The surface this antibody covers is a patch of helix and loop, rich in positive charge, with aromatic residues exposed at one side and a few acidic residues set among the basic ones. It belongs to a DUF4277 domain-containing protein from Cyanophyceae. Every shift in binding described here, like every structure, was computed and not measured, so whether any of these designs truly binds is unknown.

Target: MAHLPQQIISERIDDVVLLLEVMKKMGLPEILNQYLPRHWKQEGLDWGWVACIWLSYIISQGDHRKVRVREWVEQRHYTIEQVCGIKIRETDFTDDRLGILLKRLSKPETWK

Starting antibody, heavy-chain variable domain then light-chain variable domain: VH: EVKLVESGGDLVKPGGSLKLSCAASGFTFSSYGMSWVRQTPDKRLEWVATINPDGSKKYYPDSVKGRFTISRDNAKNTLYLQIDSLKSEDTAIYFCARDDYNGVMAYWGQGTSVTVSS VL: DIVMTQSPATLSVTPGDRVSLSCRASQTVDVYLHWYQQKSHESPRLLIKFIDTLQSGIPSRFSGSGSGSDFTLSINSVEPEDVGVYYCQNIYTPPATFGGGTKLEIK

Predicted starting complex, target first:
């Protein structure tokens, strides 16, 4: 028996796989990106994936407070990356990043 | 503690060149964009360059494009600004600042002074 | 280029006064509007980011408001240590631009 994986990652998977697969199949990240273009200095995830992962947190945990989203994502880091085919940077779910998203989503001109 | 220290400011003649440095510590330098902002004698602030974390993207206003070159050495935790064809309007205090993704500059150095005089 | 116009250029106040500093952009800057304070012989210090989010460590007497192209920095009870120049900054589209500053001084 060969051994040992170099690293075993064990994560809580709540309903995150189902939620993210549904959003991916809908093309929701791509649709949101059309209304939420990247800032010219932005690094990391497009706003569509930030929004979809945050929405998955809200649905799964019943809590929309941005303070806890980063911890939730960290606990499910590997699972989210594998399901979505993306790479999550340490700074993609900071309070600042989420605050920008909220402010942009609340503006009427975003939805024209 | 995030710390940024600029150096290399000097008195130079018009047409000359200068290379400014900014030594960074207290954070993972290669994870952050960096910017240079200058303050002219009349106290106006002007953004002059931005570089992304891996150095693959560089941004300049038209006022300095072609004369200024931003660069970084992530192995040495150092940011650079090469200033060529110096003009009197380049006289300013030059600050480096950490550029937190969408251009939030929460951390600034103390500045280095450049004077262009005949 | 988005031009940032600050007014007044100088504001003389008494400690305890409530003051408001104006910043107007020549076109919308969305949410990408920041405020900095610069005291004499110091580098700029970030006060407020993204219109109204107070930076960590900044006293709660500072607040930001506004939308689109018209923004306000408010200090609800000025203290002597607030003397300095206040700059707004647009980073919505390149080039990033600063306002000309408002100098706050004590009578």
């Amino acid at each position: 028996m060969a051994h040992l994986p170099q690293q075993i990652i064990s994560e809580r998977i709540d309903d995150v796989v189902l939620l993210l697969e549904v959003m991916k199949k809908m093309g929701l990240p791509e649709i949101l990106n059309q209304y939420l273009p990247r800032h010219w200095k932005q690094e990391g995830l497009d706003w569509g994936w930030v929004a979809c992962i945050w929405l998955s947190y809200i649905i799964s945990q019943g809590d929309h407070r941005k303070v806890r989203v980063r911890e939730w994502v960290e606990q499910r880091h590997y699972t989210i990356e594998q399901v979505c085919g993306i790479k999550i940077r340490e700074t993609d779910f900071t309070d600042d990043r989420l605050g920008i998203l909220l402010k942009r989503l609340s503006k009427p001109e975003t939805w024209k | 503690e995030v710390k940024l220290v600029e150096s290399g400011g000097d008195l130079v003649k018009p047409g000359g060149s200068l290379k400014l440095s900014c030594a960074a510590s207290g954070f993972t330098f290669s994870s952050y964009g960096m910017s240079w902002v200058r303050q002219t004698p009349d106290k106006r602030l002007e953004w002059v360059a931005t570089i992304n974390p891996d150095g693959s993207k560089k941004y300049y206003p038209d006022s300095v494009k072609g004369r200024f070159t931003i660069s970084r050495d992530n192995a040495k935790n150092t940011l650079y600004l090469q200033i060529d064809s110096l003009k009197s309007e380049d006289t300013a205090i030059y600050f480096c600042a950490r550029d937190d993704y969408n251009g939030v500059m929460a951390y600034w150095g103390q500045g280095t002074s450049v004077t262009v005089s005949s | 280029d988005i031009v940032m116009t600050q007014s007044p250029a100088t504001l003389s106040v008494t400690p305890g006064d409530r003051v408001s500093l104006s910043c107007r952009a020549s076109q919308t800057v969305d949410v990408y509007l920041h405020w900095y304070q610069q005291k004499s012989h110091e580098s700029p210090r970030l006060l407020i980011k993204f219109i109204d989010t107070l930076q960590s460590g900044i006293p709660s007497r500072f607040s930001g408001s506004g939308s689109g192209s018209d923004f306000t920095l408010s200090i609800n009870s000025v203290e002597p240590e607030d003397v300095g120049v206040y700059y707004c900054q647009n980073i919505y589209t390149p080039p990033a631009t600063f306002g000309g500053g408002t100098k706050l001084e004590i009578k």

Numbering runs sequentially along each chain as shown. In the starting model, the heavy chain lies over the target's loop: W47 and Y59 cover target W40, P53 and Y101 rest on target E43, and D99 pairs with target K41. The light chain faces the basic helix end, where D30 forms salt bridges with target R104 and K107, and D52 with target K103. Light-chain K49 pairs with target D96, and I91 bonds through its backbone to target H39 and W40. This design is the first running best. Each mutant below is compared with the running best of its moment.

Problem: Heavy-chain N102, in CDR-H3, rests against target I100. Does the substitution N102P make the binder stick better to the target?

Solution: No, predicted binding stays roughly where it was, and the running best is kept. P102 lies against target H39 instead of I100. Nearby, heavy-chain N52 gains a hydrogen bond to target E43, while Y101 exchanges T91 for R97. One set of modest contacts seems to replace another.

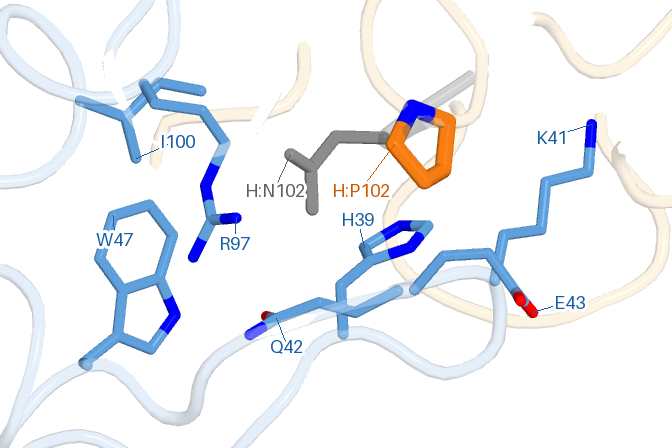
Heavy-chain N102P, with the old side chain in gray, the new one in orange and target residues including H39, R97 and I100 in blue. Only one of the repeated predictions is pictured each time, with dashes for its possible hydrogen bonds; the discussion ignores those that don't recur across predictions.

Problem: Four substitutions come together. Heavy-chain P53V (CDR-H2) alters a residue resting on target E43, and N102G one resting on I100. Light-chain Y32T (CDR-L1) replaces a ring lying on target H39, and T93N (CDR-L3) a residue that only grazes W40. In what direction, if any, do they move binding?

Solution: Downward, according to the prediction, so the running best stands. V53 and G102 make only slight contact, T32 makes none that lasts, and N93 grazes W40 as before. Heavy-chain Y101 gains target Q42, but light-chain I91 loses its backbone bond to H39. Smaller side chains at 102 and 32 probably cover less surface, though the four effects cannot be separated.

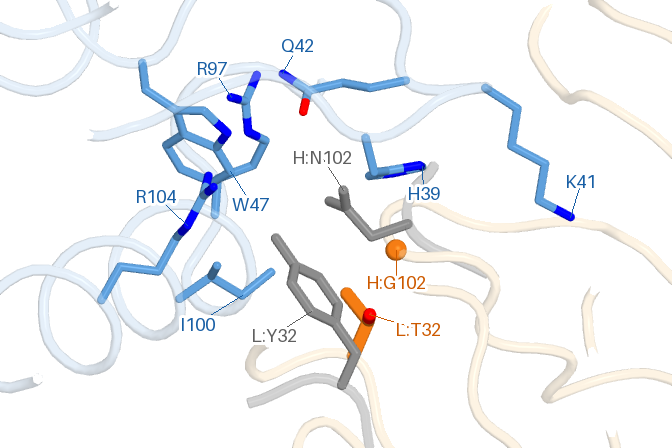
Heavy-chain N102G and light-chain Y32T, with target residues including H39, I100 and R104.

Problem: Heavy-chain G103, in CDR-H3, has no side chain and only brushes target K41. What does G103F do to affinity for the target?

Solution: It lowers the predicted affinity, and the running best is unchanged. The model cannot place F103 reliably, so the contacts give no firm explanation. A large ring may simply find no settled place in this version of the loop.

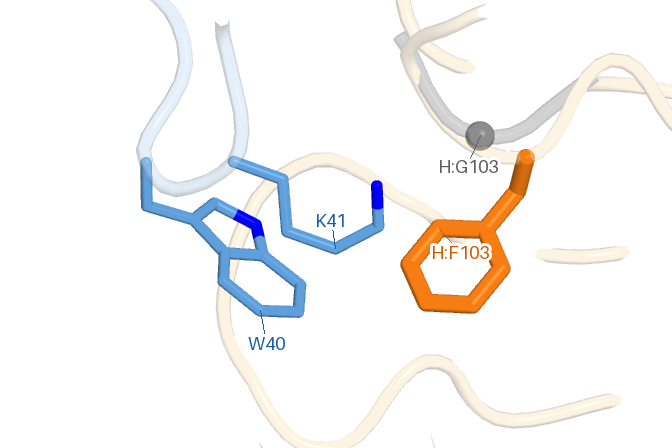
Heavy-chain G103F, with target residues W40 and K41.

Problem: Light-chain Y32, in CDR-L1, lays its ring on target H39. Is Y32I, alone, tolerated without loss of affinity?

Solution: No, affinity is predicted to be lost, and Y32 stays. I32 has no dependable position in the model. It is greasy but not aromatic, which suggests that a ring is the better partner for H39.

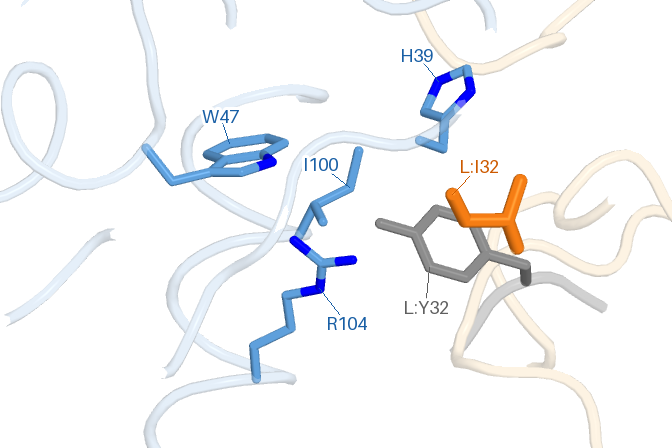
Light-chain Y32I, with target residues H39, W47, I100 and R104.

Problem: Another combined mutant carries heavy-chain N102S and light-chain Y32W, D52Q and T53N. N102 touches target I100 and Y32 touches H39. In CDR-L2, D52 forms a salt bridge with target K103, and T53 a hydrogen bond to the same lysine. Is it true that this set would leave binding unaffected?

Solution: No, binding is predicted to drop, and none of the four is carried forward. W32 covers both H39 and I100, but S102 and N53 hold no lasting contact and Q52 only grazes K103. Light-chain D30 also loses its salt bridge with R104. Glutamine is uncharged, so the lost attraction to K103 is a likely contributor, though not an isolated one.

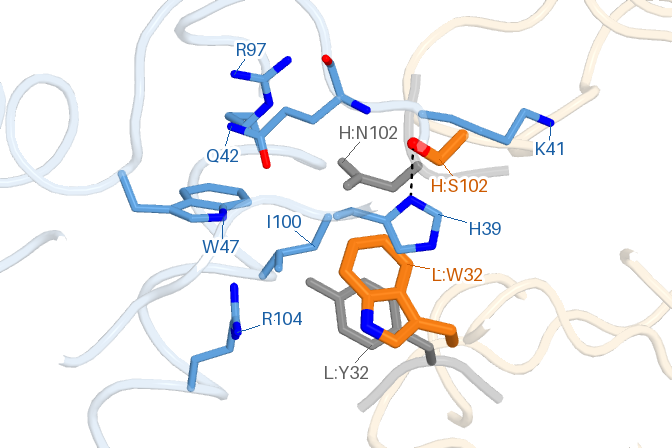
Heavy-chain N102S and light-chain Y32W, with target residues including H39, R97 and I100.

Problem: Now consider heavy-chain Y101D and N102D with light-chain Y32F and Y92N. Y101 rests on target E43 and T91, N102 on I100, and Y32 on H39. Y92, in CDR-L3, bonds through its backbone to W40. Does this set do anything to binding at all?

Solution: Yes, it is predicted to strengthen it, and this mutant becomes the running best with all four substitutions. D102 forms a salt bridge with target R97, bonds through its backbone to H39, and lies against H39 and Q42. F32 keeps H39 and adds R104. There are costs: D101 sits near target D96, also negative, and N92 only grazes H39 and W40. The new charge pairing with R97 plausibly helps, but no single substitution can claim the gain.

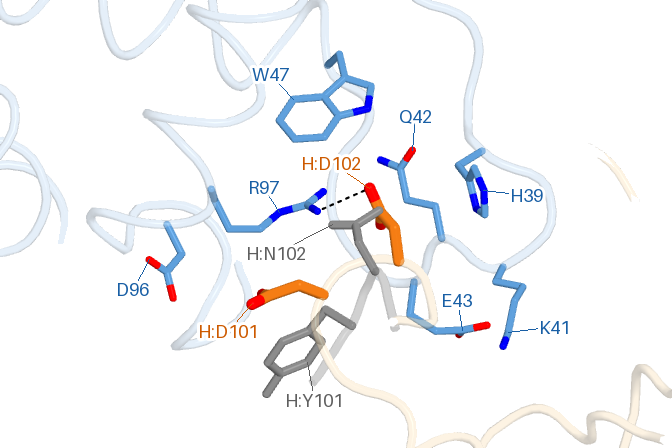
Heavy-chain Y101D and N102D, with target residues including H39, E43, D96 and R97.

Problem: Light-chain P94, in CDR-L3, rests on target W40. Does P94R make the binder stick better?

Solution: No, predicted binding stays about level, and P94 is retained. R94 still lies against W40. The arginine's long side chain apparently replaces the proline's contact without adding a new one.

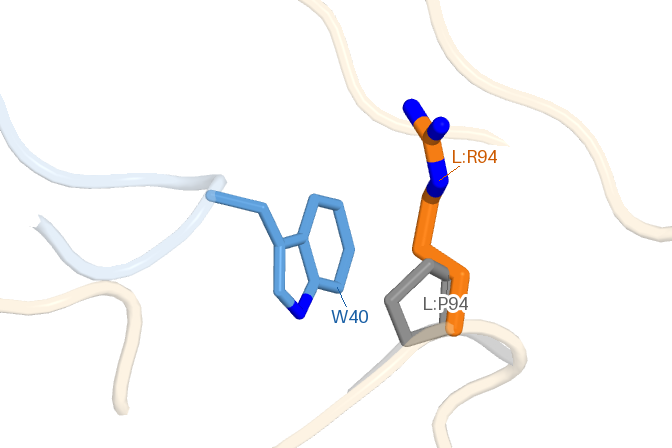
Light-chain P94R, with target residue W40.

Problem: Heavy-chain D99, in CDR-H3, forms a salt bridge with target K41. In what direction, if any, does D99T move binding?

Solution: Downward, by prediction, so D99 remains in the running best. T99 keeps no lasting contact. The loop also shifts: D101 takes up a backbone bond with target E43, while D102 no longer rests on H39. Threonine has no charge to offer K41, which is the likeliest reason for the loss.

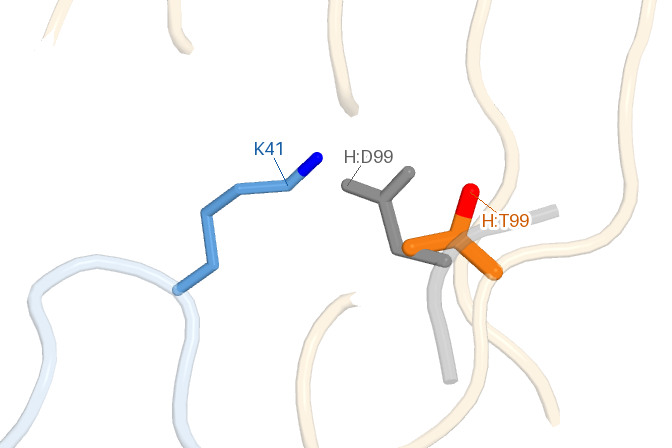
Heavy-chain D99T, with target residue K41.

Problem: Light-chain D52, in CDR-L2, forms a salt bridge with target K103. What does D52I do to affinity?

Solution: It lowers the predicted affinity by a large margin, and the running best holds. I52 still lies against K103, but touching is not pairing. An uncharged side chain cannot balance the lysine's charge, which probably accounts for the drop.

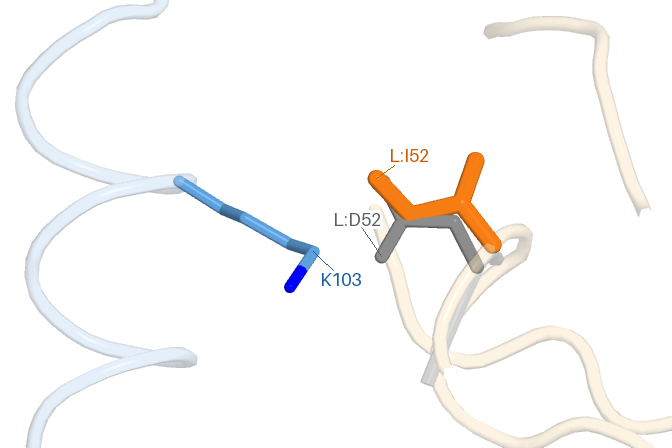
Light-chain D52I, with target residue K103.

Problem: Four substitutions are made at once: heavy-chain D99W and D102S, and light-chain F32H and T93M. D99 pairs with target K41 and D102 with R97. D102 also contacts H39 and Q42, F32 lies on H39 and R104, and T93 grazes W40. Is the set tolerated without loss of affinity?

Solution: No, the predicted loss is large, and the set is dropped. W99 rests on K41 and H32 keeps H39, but S102 only grazes its neighbors and M93 adds nothing beyond light contact with W40. Two salt bridges vanish together, a reasonable explanation that still leaves the individual shares unknown.

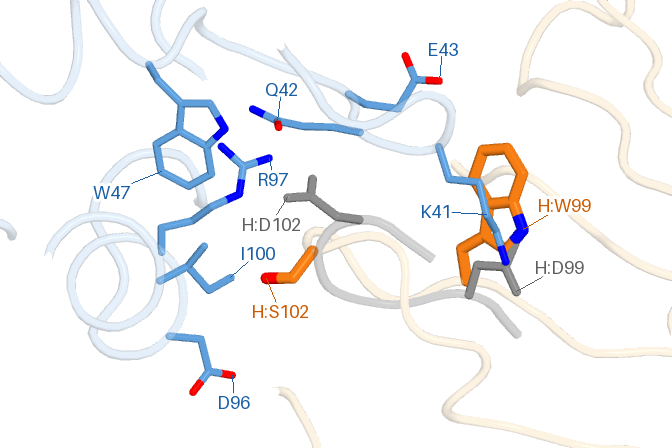
Heavy-chain D99W and D102S, with target residues including K41, D96 and R97.

Problem: Heavy-chain Y59, in CDR-H2, rests on target W40 and hydrogen-bonds to its backbone. Is it true that Y59K would leave binding unaffected?

Solution: Yes, it is predicted to be essentially unaffected, and Y59 is kept. K59 loses the hydrogen bond but still covers W40. That remaining contact may be enough here.

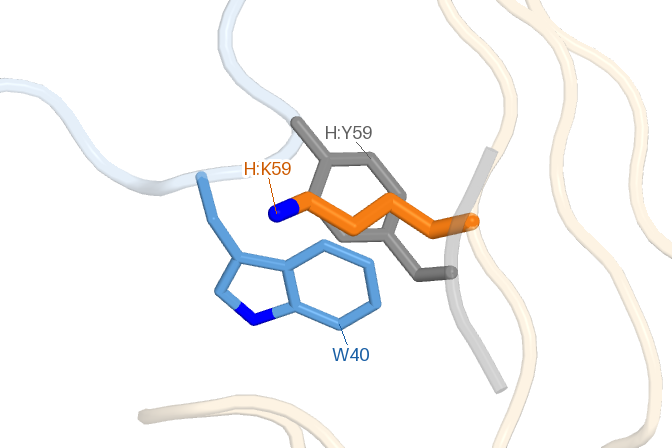
Heavy-chain Y59K, with target residue W40.

Problem: Light-chain F50, in CDR-L2, lies against target I100 and bonds through its backbone to K103. Does F50W do anything to binding?

Solution: Not really; the prediction is neutral, and F50 stays. W50 covers D96, I100 and K103, but the backbone bond to K103 is gone. The larger ring's extra coverage seems to offset that loss.

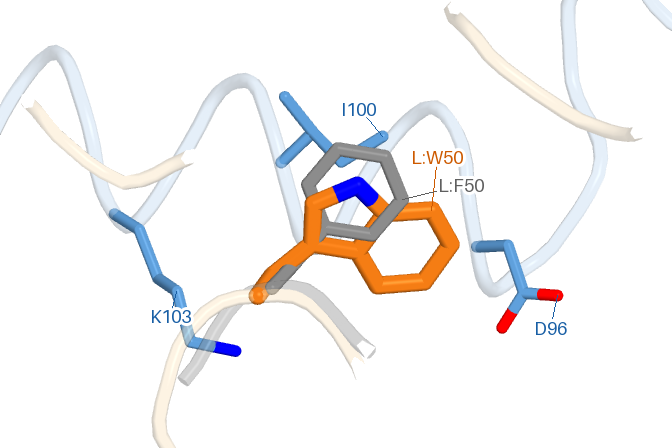
Light-chain F50W, with target residues D96, I100 and K103.

Problem: This mutant combines heavy-chain D99E with light-chain D52Y, I91T and T93M. D99 pairs with target K41 and D52 with K103. I91, in CDR-L3, rests on H39 and bonds through its backbone to H39 and W40, while T93 grazes W40. Do they make the binder stick better?

Solution: No, binding is predicted to be far worse, and the running best survives. None of the four new side chains is placed reliably. D52Y removes a charge facing K103, a probable contributor. Whether E99 alone could replace D99 remains open.

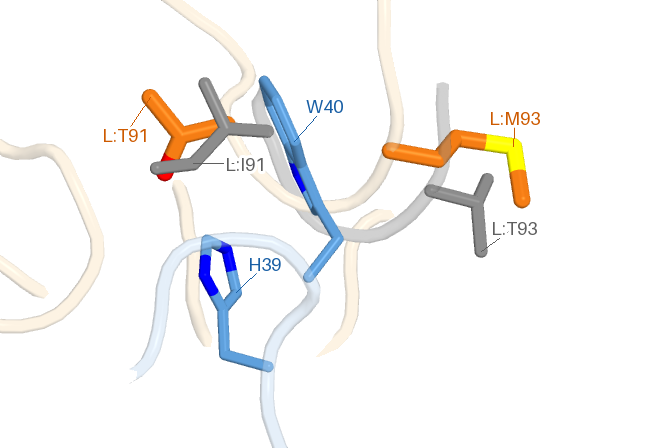
Light-chain I91T and T93M, with target residues H39 and W40.

Problem: Light-chain V31, in CDR-L1, rests on target K103 and R104. In what direction, if any, does V31E move binding?

Solution: Downward, in the prediction, so V31 stays. E31 does form salt bridges with R104 and K107, but light-chain D30 loses its own with R104, and T53 loses its hydrogen bond to K103. The new acid appears to compete with D30 for the same positive charge.

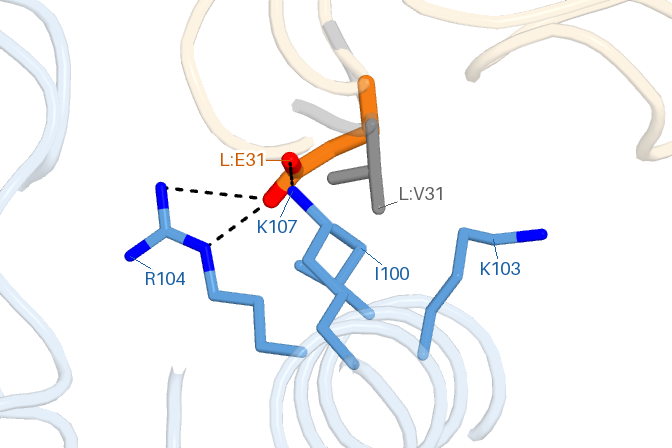
Light-chain V31E, with target residues I100, K103, R104 and K107.

Problem: Heavy-chain G103F returns, this time in a loop carrying D101 and D102. Here G103 bonds through its backbone to target K41. What does the substitution do to affinity now?

Solution: It raises the predicted affinity, and the mutant becomes the running best. F103 is now well placed against H39, Q42, W47, R97 and I100. Heavy-chain N52 gains a hydrogen bond to E43 and K57 a salt bridge with it, while S35 and T50 give up contacts with K41. The ring's broad contact probably outweighs those losses. The same substitution failed in the starting design, so its value depends on its surroundings.

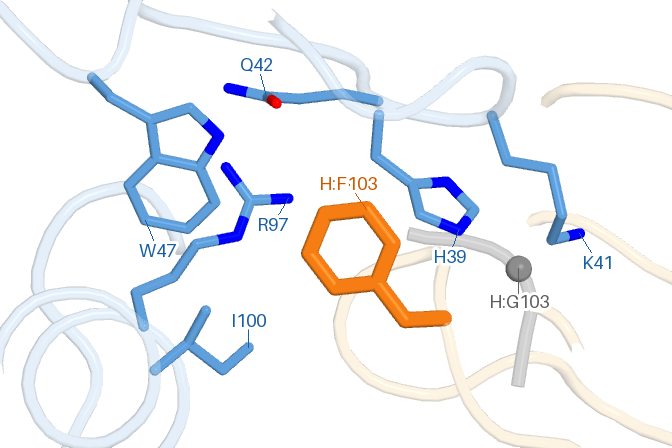
Heavy-chain G103F in the later loop, with target residues including H39, W47, R97 and I100.

Problem: Four heavy-chain substitutions arrive together: S35G (CDR-H1), T50K and K57G (CDR-H2), and D99G (CDR-H3). S35 and T50 graze target K41, K57 pairs with E43, and D99 pairs with K41. Is the set tolerated without loss of affinity?

Solution: No, a large loss is predicted, and the running best is unchanged. K50 forms a salt bridge with E43, but G35, G57 and G99 hold no lasting contact. The hydrogen bonds from N52 to E43 and from Y59 to W40 also disappear. One salt bridge gained for two lost is a plausible account, with the shares unresolved.

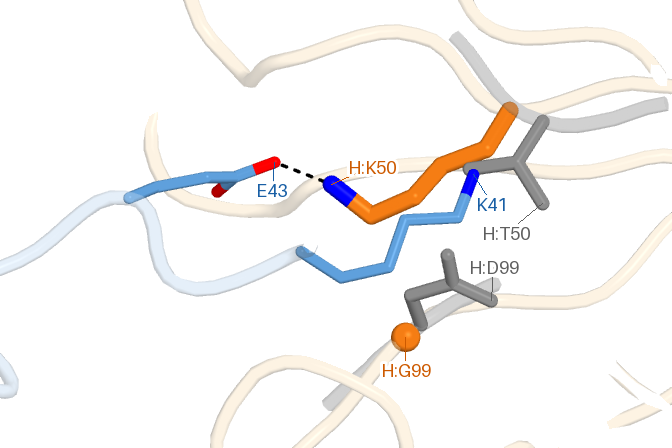
Heavy-chain T50K and D99G, with target residues K41 and E43.

Problem: Heavy-chain N52, in CDR-H2, rests on target E43 and hydrogen-bonds to it. Is it true that N52E would leave binding unaffected?

Solution: No, binding is predicted to drop by a large margin, and N52 is retained. E52 still touches E43, but the hydrogen bond is gone and two negative charges now sit close together. Their repulsion is the likely cause.

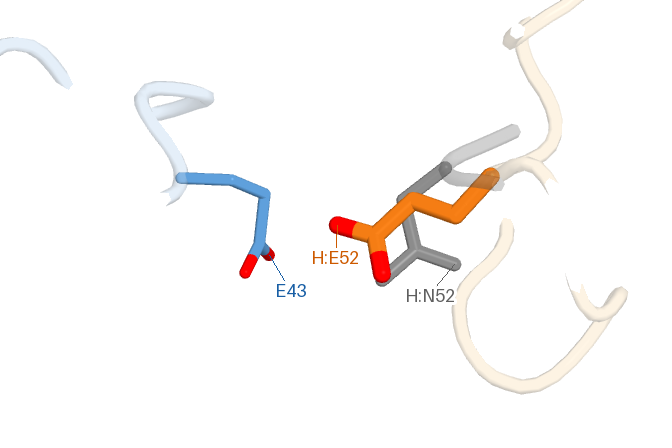
Heavy-chain N52E, with target residue E43.

The overall best is therefore the mutant completed by G103F. It carries heavy-chain Y101D, N102D and G103F with light-chain Y32F and Y92N. It is predicted to bind far better than the starting design, although its modelled interface is only moderately certain.

Final antibody, heavy-chain variable domain then light-chain variable domain: VH: EVKLVESGGDLVKPGGSLKLSCAASGFTFSSYGMSWVRQTPDKRLEWVATINPDGSKKYYPDSVKGRFTISRDNAKNTLYLQIDSLKSEDTAIYFCARDDDDFVMAYWGQGTSVTVSS VL: DIVMTQSPATLSVTPGDRVSLSCRASQTVDVFLHWYQQKSHESPRLLIKFIDTLQSGIPSRFSGSGSGSDFTLSINSVEPEDVGVYYCQNINTPPATFGGGTKLEIK

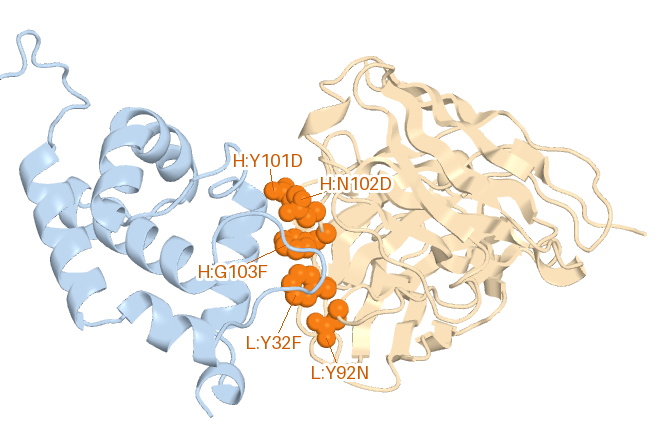
The whole final complex, with the target in pale blue, the binder in pale orange and the side chains that differ from the start as orange spheres.

What does this target want from a binder? The predictions favor acids placed opposite its basic residues. Light-chain D52 facing K103 and heavy-chain D99 facing K41 have the clearest support, since losing either charge in a single substitution hurts. Heavy-chain D102, which reaches R89 and R97 in the final model, looks useful too, but it was only tested in company. More acid is not automatically better, as light-chain V31E shows.

Near target E43 the preference reverses. Heavy-chain position 52 suits a neutral, hydrogen-bonding side chain such as N and should not be acidic, while a positive residue at 57 makes a sensible partner.

Light-chain position 32 favors a ring against H39. F belongs to an improved set and I fails alone, but W and H appeared only in losing sets, so a ring is no guarantee. Heavy-chain F103 offers broad contact across H39, W47 and I100, provided the surrounding loop accommodates it. Around W40, coverage seems to matter more than exact identity: heavy-chain 59 accepts Y or K, and light-chain 94 accepts P or R. Light-chain 50 likewise accepts F or W against I100.

The things to avoid are uncharged replacements for the acids that face K41 and K103, and a negative charge beside E43.